The target is an mRNA interferase from the Parcubacteria group.

Target sequence: MKKYDIVIANLNPVRGAVKSGIRPCLVVQNNRSNESLMQTVVVIPLTTVSRGTYFAMPITKSKRNGLKESCSLELAQVRAVDRSQIGKTIGNLDESFRTELRQKLVHLFDINDEF

Starting binder: GKKVNVRKVQSKLFKAFNKGNKKRLKKVFRYIAENAPKLSKEQKQFLIAVMLLMFDELSDEELKRFLEVMVEYEKKKDFAQLARDLIKEVEKLS

Here is the predicted structure of the unmutated complex.
């Protein structure tokens, strides 16, 4: 898998929640790390229900991204998962979203820098 | 403090790293190590995500060393020791 791949991942591998935790996710980890022996991958989930915040980016479905319906990329839900939780790659994030994504991730990580 | 505010930890970690402030960065990792028993699985996953995204800015040589620490954590699952090992790697940064 590579940075900006959209993959199917199981975010809740606990009993009873397995099916509800399976969803498209965006890989945001650098390829140097993706190509290492490390089994940990950093992902951001895509959901059909937006939180409506600044950190919820609408992603219109496209041939390139492989989404079956338009989704919300929920930046505040970024997390590290094990590679065994990652399934098929369904597509790749359209280039038109990548600048906004990077800018919002920087902002997300600075949110407690207080004003 | 009794509770760990992981968003505040994340902000301090990101800020110290971006400024190249090794002393502050080591202090944050020490806090993480000391408070590791108080962290939920989800909080640890979040902090690991933050660390890995910070590591994107490291040189190839530095990244290799930091990723080796992460691989050791994956084997032992000792979050406090991960933070302590990262302190050692921060000390080696130029």

All structures and binding outcomes here come from computation, not from measurement.

Is the p.Leu53Ile, p.Asp60Thr, p.Met70Glu variant predicted to be a stronger binder than its parent sequence, the best design so far? No, far weaker, and the swaps are dropped. In the parent, Leu53 on helix 3 nestles against target Val28, Val42 and Phe109. On binder helix 4, Asp60 forms a salt bridge with target Arg32, and Met70 touches target Met38. The variant has no reliable placement, but losing a charge pair and putting a charge beside a greasy side chain are both plausible costs.

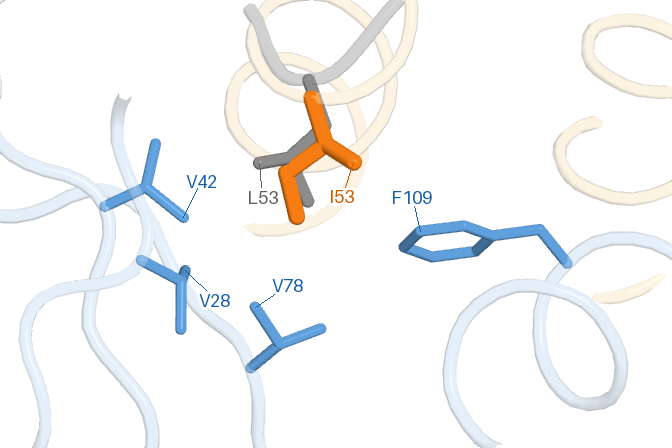
Position 53 in p.Leu53Ile with target Val28, Val42, Val78 and Phe109, showing the old side chain in gray, the new in orange and the target in blue. In every panel, a dashed line is a polar contact in that particular model; the description keeps to bonds found in a majority of the models.

What is the net effect on predicted binding when the parent sequence takes p.Ile48Val and p.Glu57Pro? Essentially none, so the parent stays. Both sit on binder helix 3. Ile48 rests on target Ala80, which the shorter valine only grazes, and proline gives up a faint contact with target Arg32. New contacts from binder helix 1 may offset these losses.

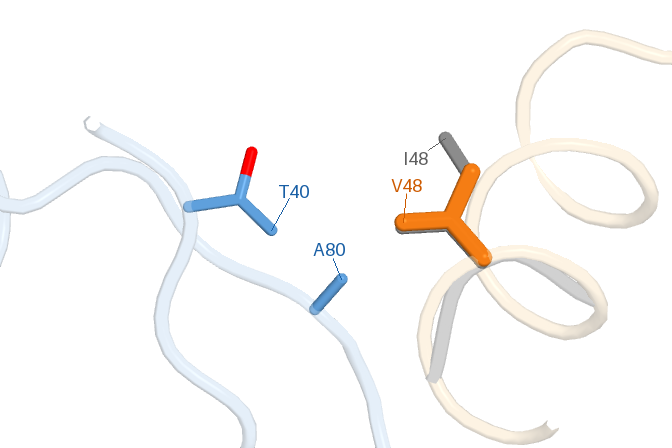
The p.Ile48Val swap beside target Thr40 and Ala80.

Going by the predictions, can I order p.Lys15Arg with p.Leu52Met without worrying about losing binding? Yes, binding should improve, and this becomes the parent sequence. On binder helix 1, Lys15 pairs with target Asp113, whereas arginine bridges to target Asp110 and hydrogen-bonds to its backbone. On helix 3, the flexible Met52 keeps leucine's contacts with target Met38 and Val42, trading Thr40 for Gln29. Either swap could account for the gain.

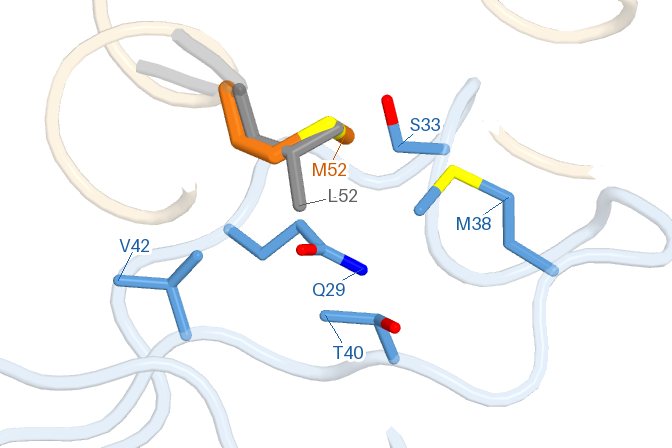
The p.Leu52Met swap among target Gln29, Met38, Thr40 and Val42.

Would you tell me whether the p.Asp56Glu, p.Val71Ile variant is modelled to bind more tightly or more loosely than the parent sequence? More loosely, so it is set aside. On binder helix 3, Glu56 keeps aspartate's salt bridge to target Lys3 but hydrogen-bonds to the backbone of target Asn30 instead of its side chain. On helix 4, Ile71 touches target Leu37 and Met38 just as valine does. Elsewhere, binder Phe14 leaves target Val106 and binder Leu67 leaves target Ser33, hinting at a shifted fit.

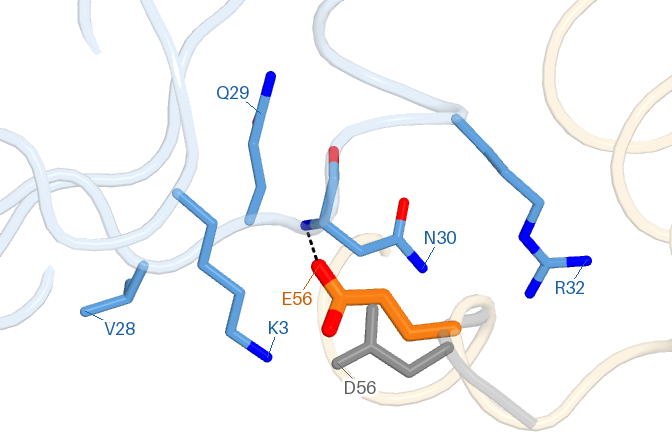
The p.Asp56Glu swap near target Lys3, Gln29, Asn30 and Arg32.

Could you say whether, after p.Ala49Gln and p.Phe55Leu, the binder is expected to attach better than before? No, far less well, and the parent sequence stands. On binder helix 3, Ala49 sits against target Val42 and Arg79, while Phe55 only brushes target Arg32. No credible complex emerges. A long, polar glutamine may not fit where a methyl group does, though the other swap cannot be excluded.

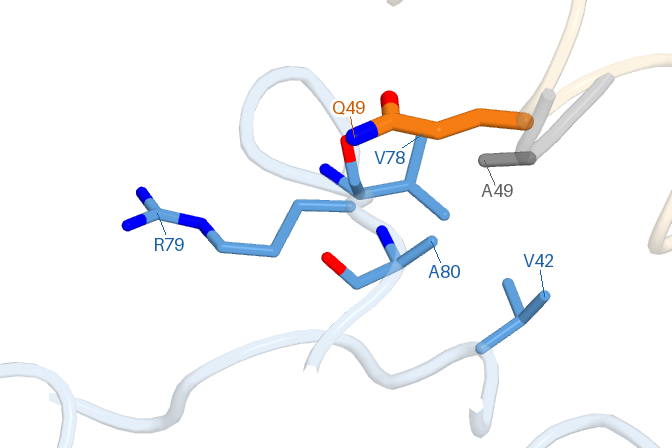
The p.Ala49Gln swap facing target Val42, Val78, Arg79 and Ala80.

Is the p.Arg15Lys, p.Asp56Glu, p.Met70Phe variant a stronger predicted binder than the parent sequence? No, weaker, and it is not kept. Lysine loses the hold that binder Arg15 has on target Asp110, perhaps because it offers fewer hydrogen-bond donors. Binder Glu56 reaches the target's Asn30 backbone but loses the salt bridge to Lys3. Binder Phe70 still meets target Met38, so the lost charge pairs are the more visible suspects.

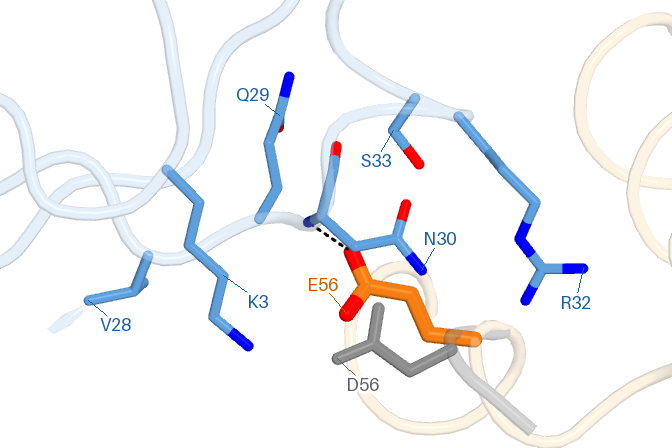
The p.Asp56Glu swap with target Lys3, Gln29, Asn30 and Arg32.

What is the net effect on computed binding of p.Val4Phe, p.Gln10Lys and p.Ala49Gln? A large loss, leaving the parent sequence in place. Binder Val4 lies in a loop with no lasting target contact, while Gln10 on helix 1 leans on target Phe109 and hydrogen-bonds to its backbone. The variant cannot be placed with confidence. Gln49 is common to this trial and the earlier collapse, which strengthens the suspicion of crowding.

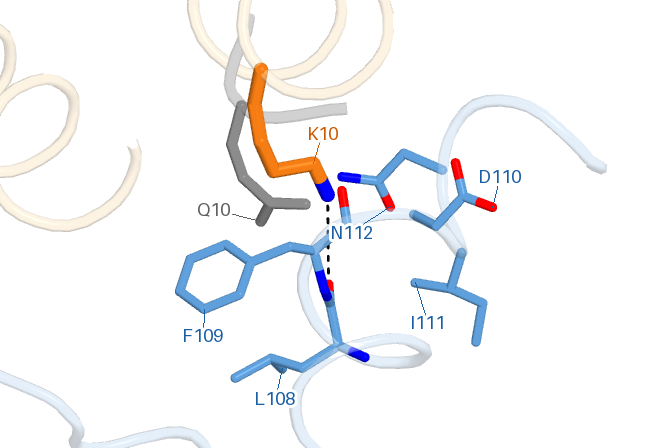
The p.Gln10Lys swap beside target Leu108, Phe109 and Asp110.

Can I order p.Asp56Glu, p.Leu63Phe and p.Lys64Asp without expecting to lose binding? Yes, predicted binding improves, and all three enter the parent sequence. On binder helix 4, Phe63 extends leucine's contact with target Arg32 to Asn30. Asp64 replaces an unengaged lysine and forms a salt bridge with that arginine. Binder Glu56 again trades target Lys3 for the Asn30 backbone. Since it also appears in two weaker variants, the helix 4 swaps are the likelier source of the gain.

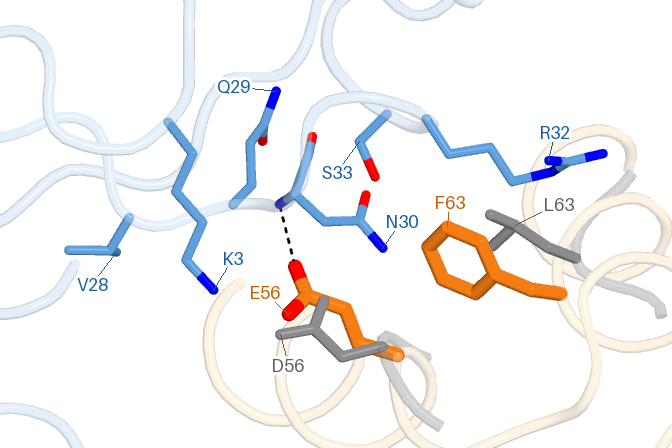
The p.Asp56Glu and p.Leu63Phe swaps around target Gln29, Asn30 and Arg32.

Does the p.Lys8Arg, p.Phe14Tyr, p.Ser59Pro variant bind more tightly or more loosely than the parent sequence in the models? Neither; it binds about as well, and the parent is retained. Binder positions 8, on helix 1, and 59, in a loop, make no persistent target contact before or after. Tyr14 on helix 1 keeps phenylalanine's contacts with target Val106, Phe109 and Asp110, suggesting that the ring matters more than the added hydroxyl.

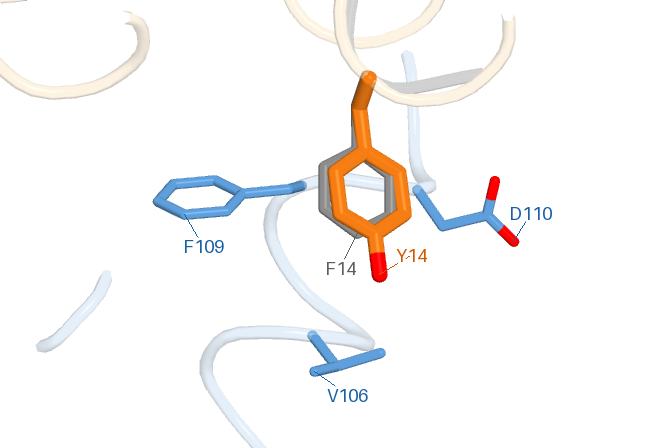
The p.Phe14Tyr swap against target Val106, Phe109 and Asp110.

After p.Phe14Tyr, p.Met70Phe and p.Glu74Asn, is the binder predicted to attach better? No, about as before, so nothing is carried forward. Binder Tyr14 stays on target Phe109 and Asp110, and binder Phe70 stays on target Met38. On helix 4, the shorter Asn74 keeps a hydrogen bond to the target's Gln39 backbone but gives up glutamate's contacts with Met38 and Thr40. Those contacts appear dispensable here.

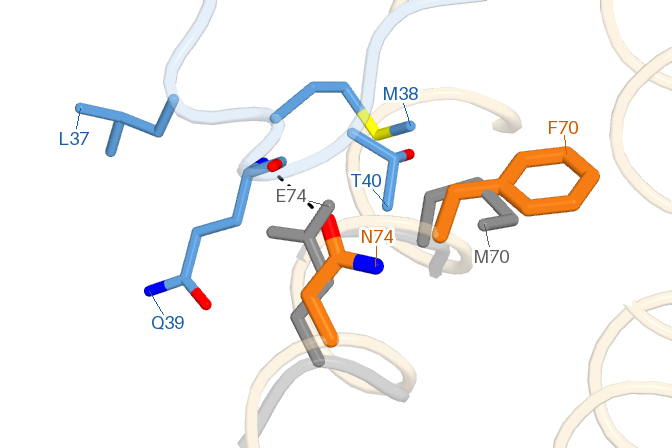
The p.Glu74Asn and p.Met70Phe swaps along target Leu37, Met38, Gln39 and Thr40.

Is the p.Arg15Lys, p.Met54Ile, p.Asp64Glu variant computed to be a stronger binder than the parent sequence? No, equivalent, and the parent continues. Binder Lys15 only skims target Asp110, and binder Glu64 loses the salt bridge to target Arg32 despite keeping its charge. On helix 3, Ile54 reaches target Phe109, which methionine does not. That hydrophobic contact may compensate for the lost charge pairs.

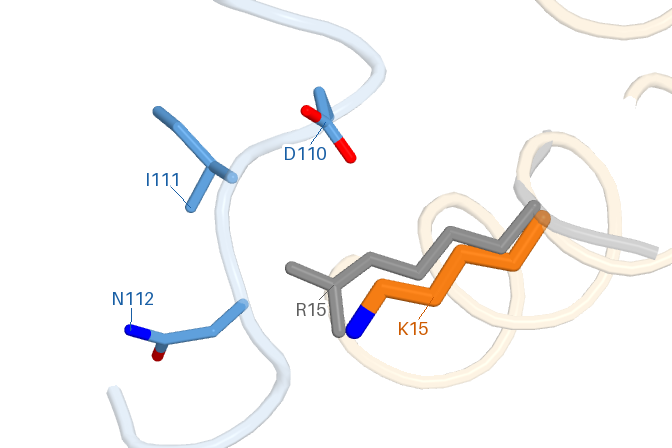
The p.Arg15Lys swap near target Asp110, Ile111 and Asn112.

What net effect is predicted when the parent sequence receives p.Arg7Tyr, p.Phe63Ile and p.Asp64Leu? A large loss in binding, and the swaps are discarded. On binder helix 1, tyrosine loses Arg7's hydrogen bond to the backbone of target Ala76. Binder Ile63 keeps target Arg32 but not Asn30, and uncharged Leu64 cannot form a salt bridge. Weakening two separate patches at once may explain the size of the drop.

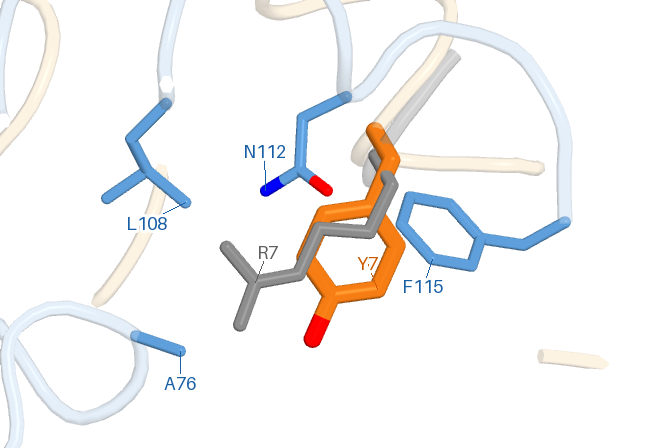
The p.Arg7Tyr swap with target Ala76, Leu108, Asn112 and Phe115.

On the computed evidence, can I order p.Val50Ser, p.Leu53Gln and p.Glu56Asn without worrying about binding? No, binding likely drops sharply, so the parent sequence stays. All three sit on binder helix 3, where Val50 touches target Phe109, Leu53 meets target Val28, Val42 and Phe109, and Glu56 bonds to the target's Asn30 backbone. The variant finds no dependable pose. Polar groups are costly to bury against hydrocarbon, which may be the difficulty at positions 50 and 53.

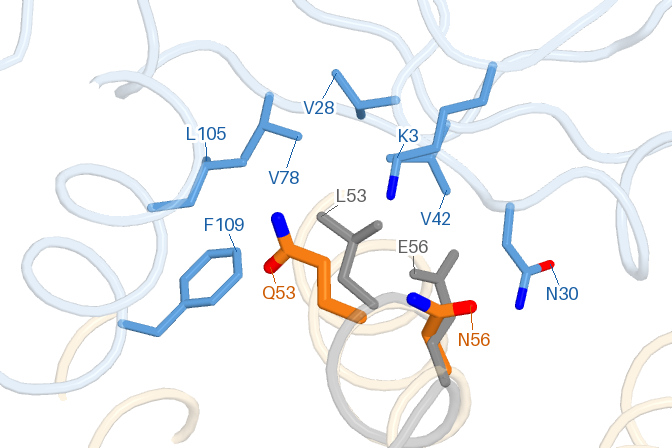
The p.Glu56Asn and p.Leu53Gln swaps, laid onto the parent's pose, with target Val28, Asn30, Val42 and Phe109.

Would you say the p.Glu42Ala, p.Ile48Ser, p.Ala49Asn variant is expected to bind more tightly or more loosely than the parent sequence? Much more loosely, and it is dropped. On binder helix 3, position 42 stays clear of the target, Ser48 loses target Ala80, and Asn49 only grazes target Val42, Val78 and Arg79, where alanine sits snugly. Binder Gln45 also loses its backbone hydrogen bond to target Ala80, suggesting that the helix no longer lies as close to the target's strand.

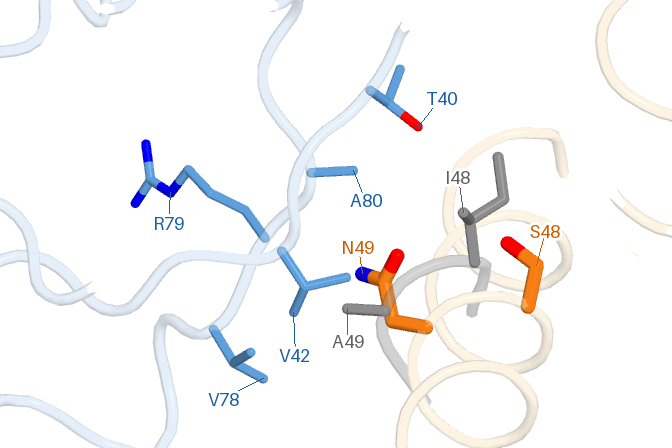
The p.Ala49Asn and p.Ile48Ser swaps facing target Val42, Val78, Arg79 and Ala80.

Could you say whether the modelled binder attaches better after p.Arg15Lys, p.Phe46Gly and p.Asp64Lys? No, less well, and the parent sequence is unchanged. Binder Lys15 touches target Asp110 without a salt bridge. On helix 3, Gly46 loses most of phenylalanine's contact with target Val78, and glycine also tends to destabilize helices. Binder Lys64 cannot pair with the positive target Arg32. Any of these could contribute.

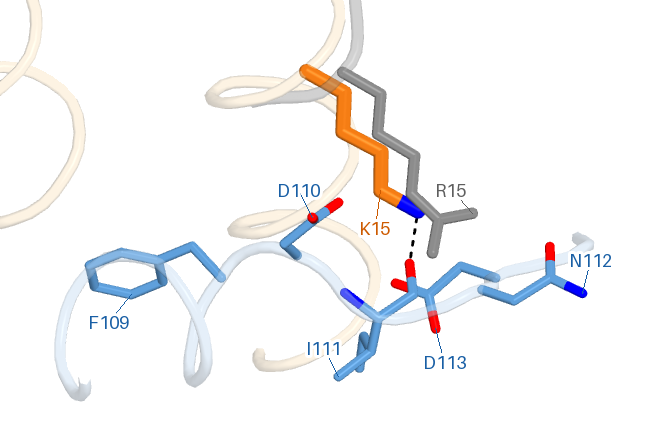
The p.Arg15Lys swap beside target Phe109, Asp110 and Asp113.

Is the p.Asn18Met, p.Glu42Arg, p.Glu74Asn variant predicted to be a stronger binder than the parent sequence? Yes, stronger, and it becomes the new parent. Position 18 on binder helix 1 stays out of contact. Unlike glutamate, binder Arg42 reaches the target, hydrogen-bonding to Gln77 and lying against Arg79 despite their like charges. Binder Asn74 again holds the target's Gln39 backbone, and binder Lys77 gains a salt bridge with target Asp82. Asn74 also appears in a neutral trial, so Arg42 is a plausible contributor, though it is not isolated.

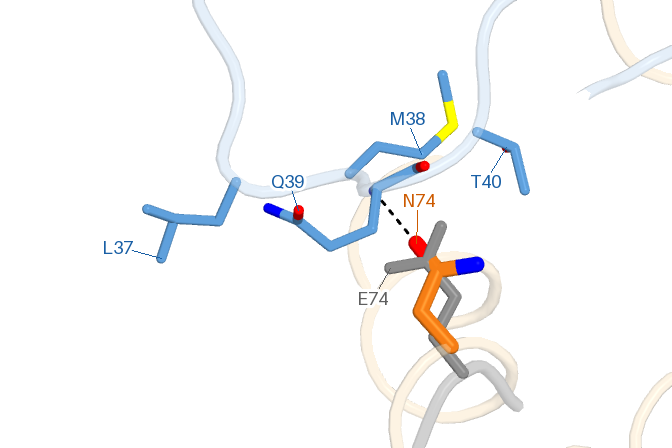
The p.Glu74Asn swap next to target Met38, Gln39 and Thr40.

What is the net effect on modelled binding of p.Gln45Val, p.Ala49Asp and p.Met52Trp? A large loss, so the parent sequence holds. Along binder helix 3, Gln45 lies against target Ala80, Ala49 against target Val42, Val78 and Arg79, and Met52 against target Met38 and Val42. No trustworthy complex is found. A buried charge at 49 or a bulky ring at 52 could each disrupt this close fit.

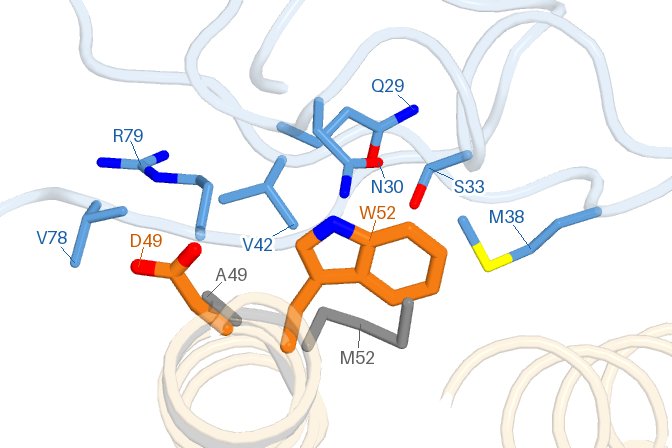
The p.Met52Trp and p.Ala49Asp swaps, laid onto the parent's pose, with target Met38, Val42, Val78 and Arg79.

Judging by the models, can I order p.Glu56Thr with p.Lys77Pro without worrying about losing binding? No, binding likely falls steeply, and neither is kept. The shorter binder Thr56 still touches target Asn30 but loses the hydrogen bond to its backbone and the contact with Gln29. In a binder loop, Pro77 removes the salt bridge to target Asp82 and restricts the backbone. Their shares of the loss cannot be separated.

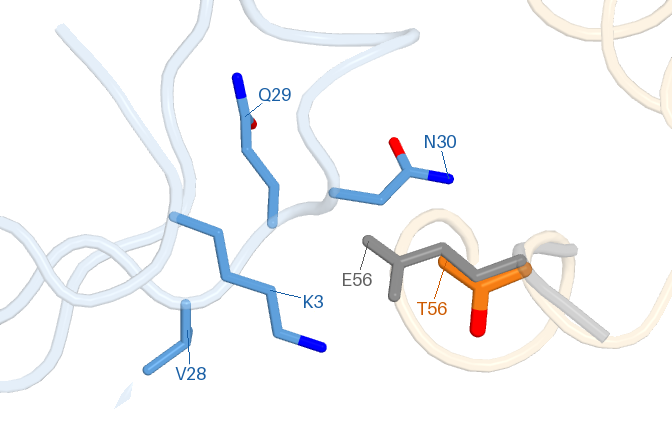
The p.Glu56Thr swap near target Lys3, Val28, Gln29 and Asn30.

The best design overall carries p.Lys15Arg, p.Asn18Met, p.Glu42Arg, p.Leu52Met, p.Asp56Glu, p.Leu63Phe, p.Lys64Asp and p.Glu74Asn. It is predicted to bind far better than the starting binder, with a confidently modelled interface.

Its sequence: GKKVNVRKVQSKLFRAFMKGNKKRLKKVFRYIAENAPKLSKRQKQFLIAVMMLMFEELSDEEFDRFLEVMVEYNKKKDFAQLARDLIKEVEKLS

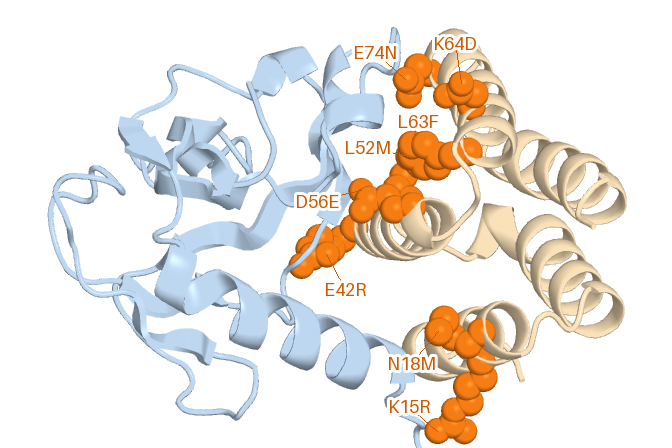
The whole final complex, with the target in pale blue, the binder in pale orange and side chains that differ from the start as orange spheres.

Because the swaps come in groups, the lessons for single positions are inferences. At the centre, the predictions favor a close, hydrophobic face on binder helix 3: a small alanine at 49, methionine at 52, leucine at 53, and nonpolar side chains at 46, 48 and 50. These cover target Val28, Met38, Val42, Val78, Ala80 and Phe109.

Around that core, they favor an aromatic ring at binder position 14 against target Phe109, and arginine at 15 for target Asp110. Target Arg32 is best served by aspartates at binder 60 and 64 with phenylalanine at 63, while hydrophobic binder residues 67, 70 and 71 surround target Met38. Binder Gln10, Glu56 and Asn74 supply hydrogen bonds to the target's backbone, and binder Arg42 and Lys77 reach target Gln77 and Asp82.

The predictions disfavor larger polar or charged residues at binder position 49, polar replacements in the hydrophobic core, removing the negative charges near target Arg32, and shortening residue 56 to threonine or asparagine. Even isoleucine at 53 appears only in a much weaker variant, so shape may matter there as much as hydrophobicity.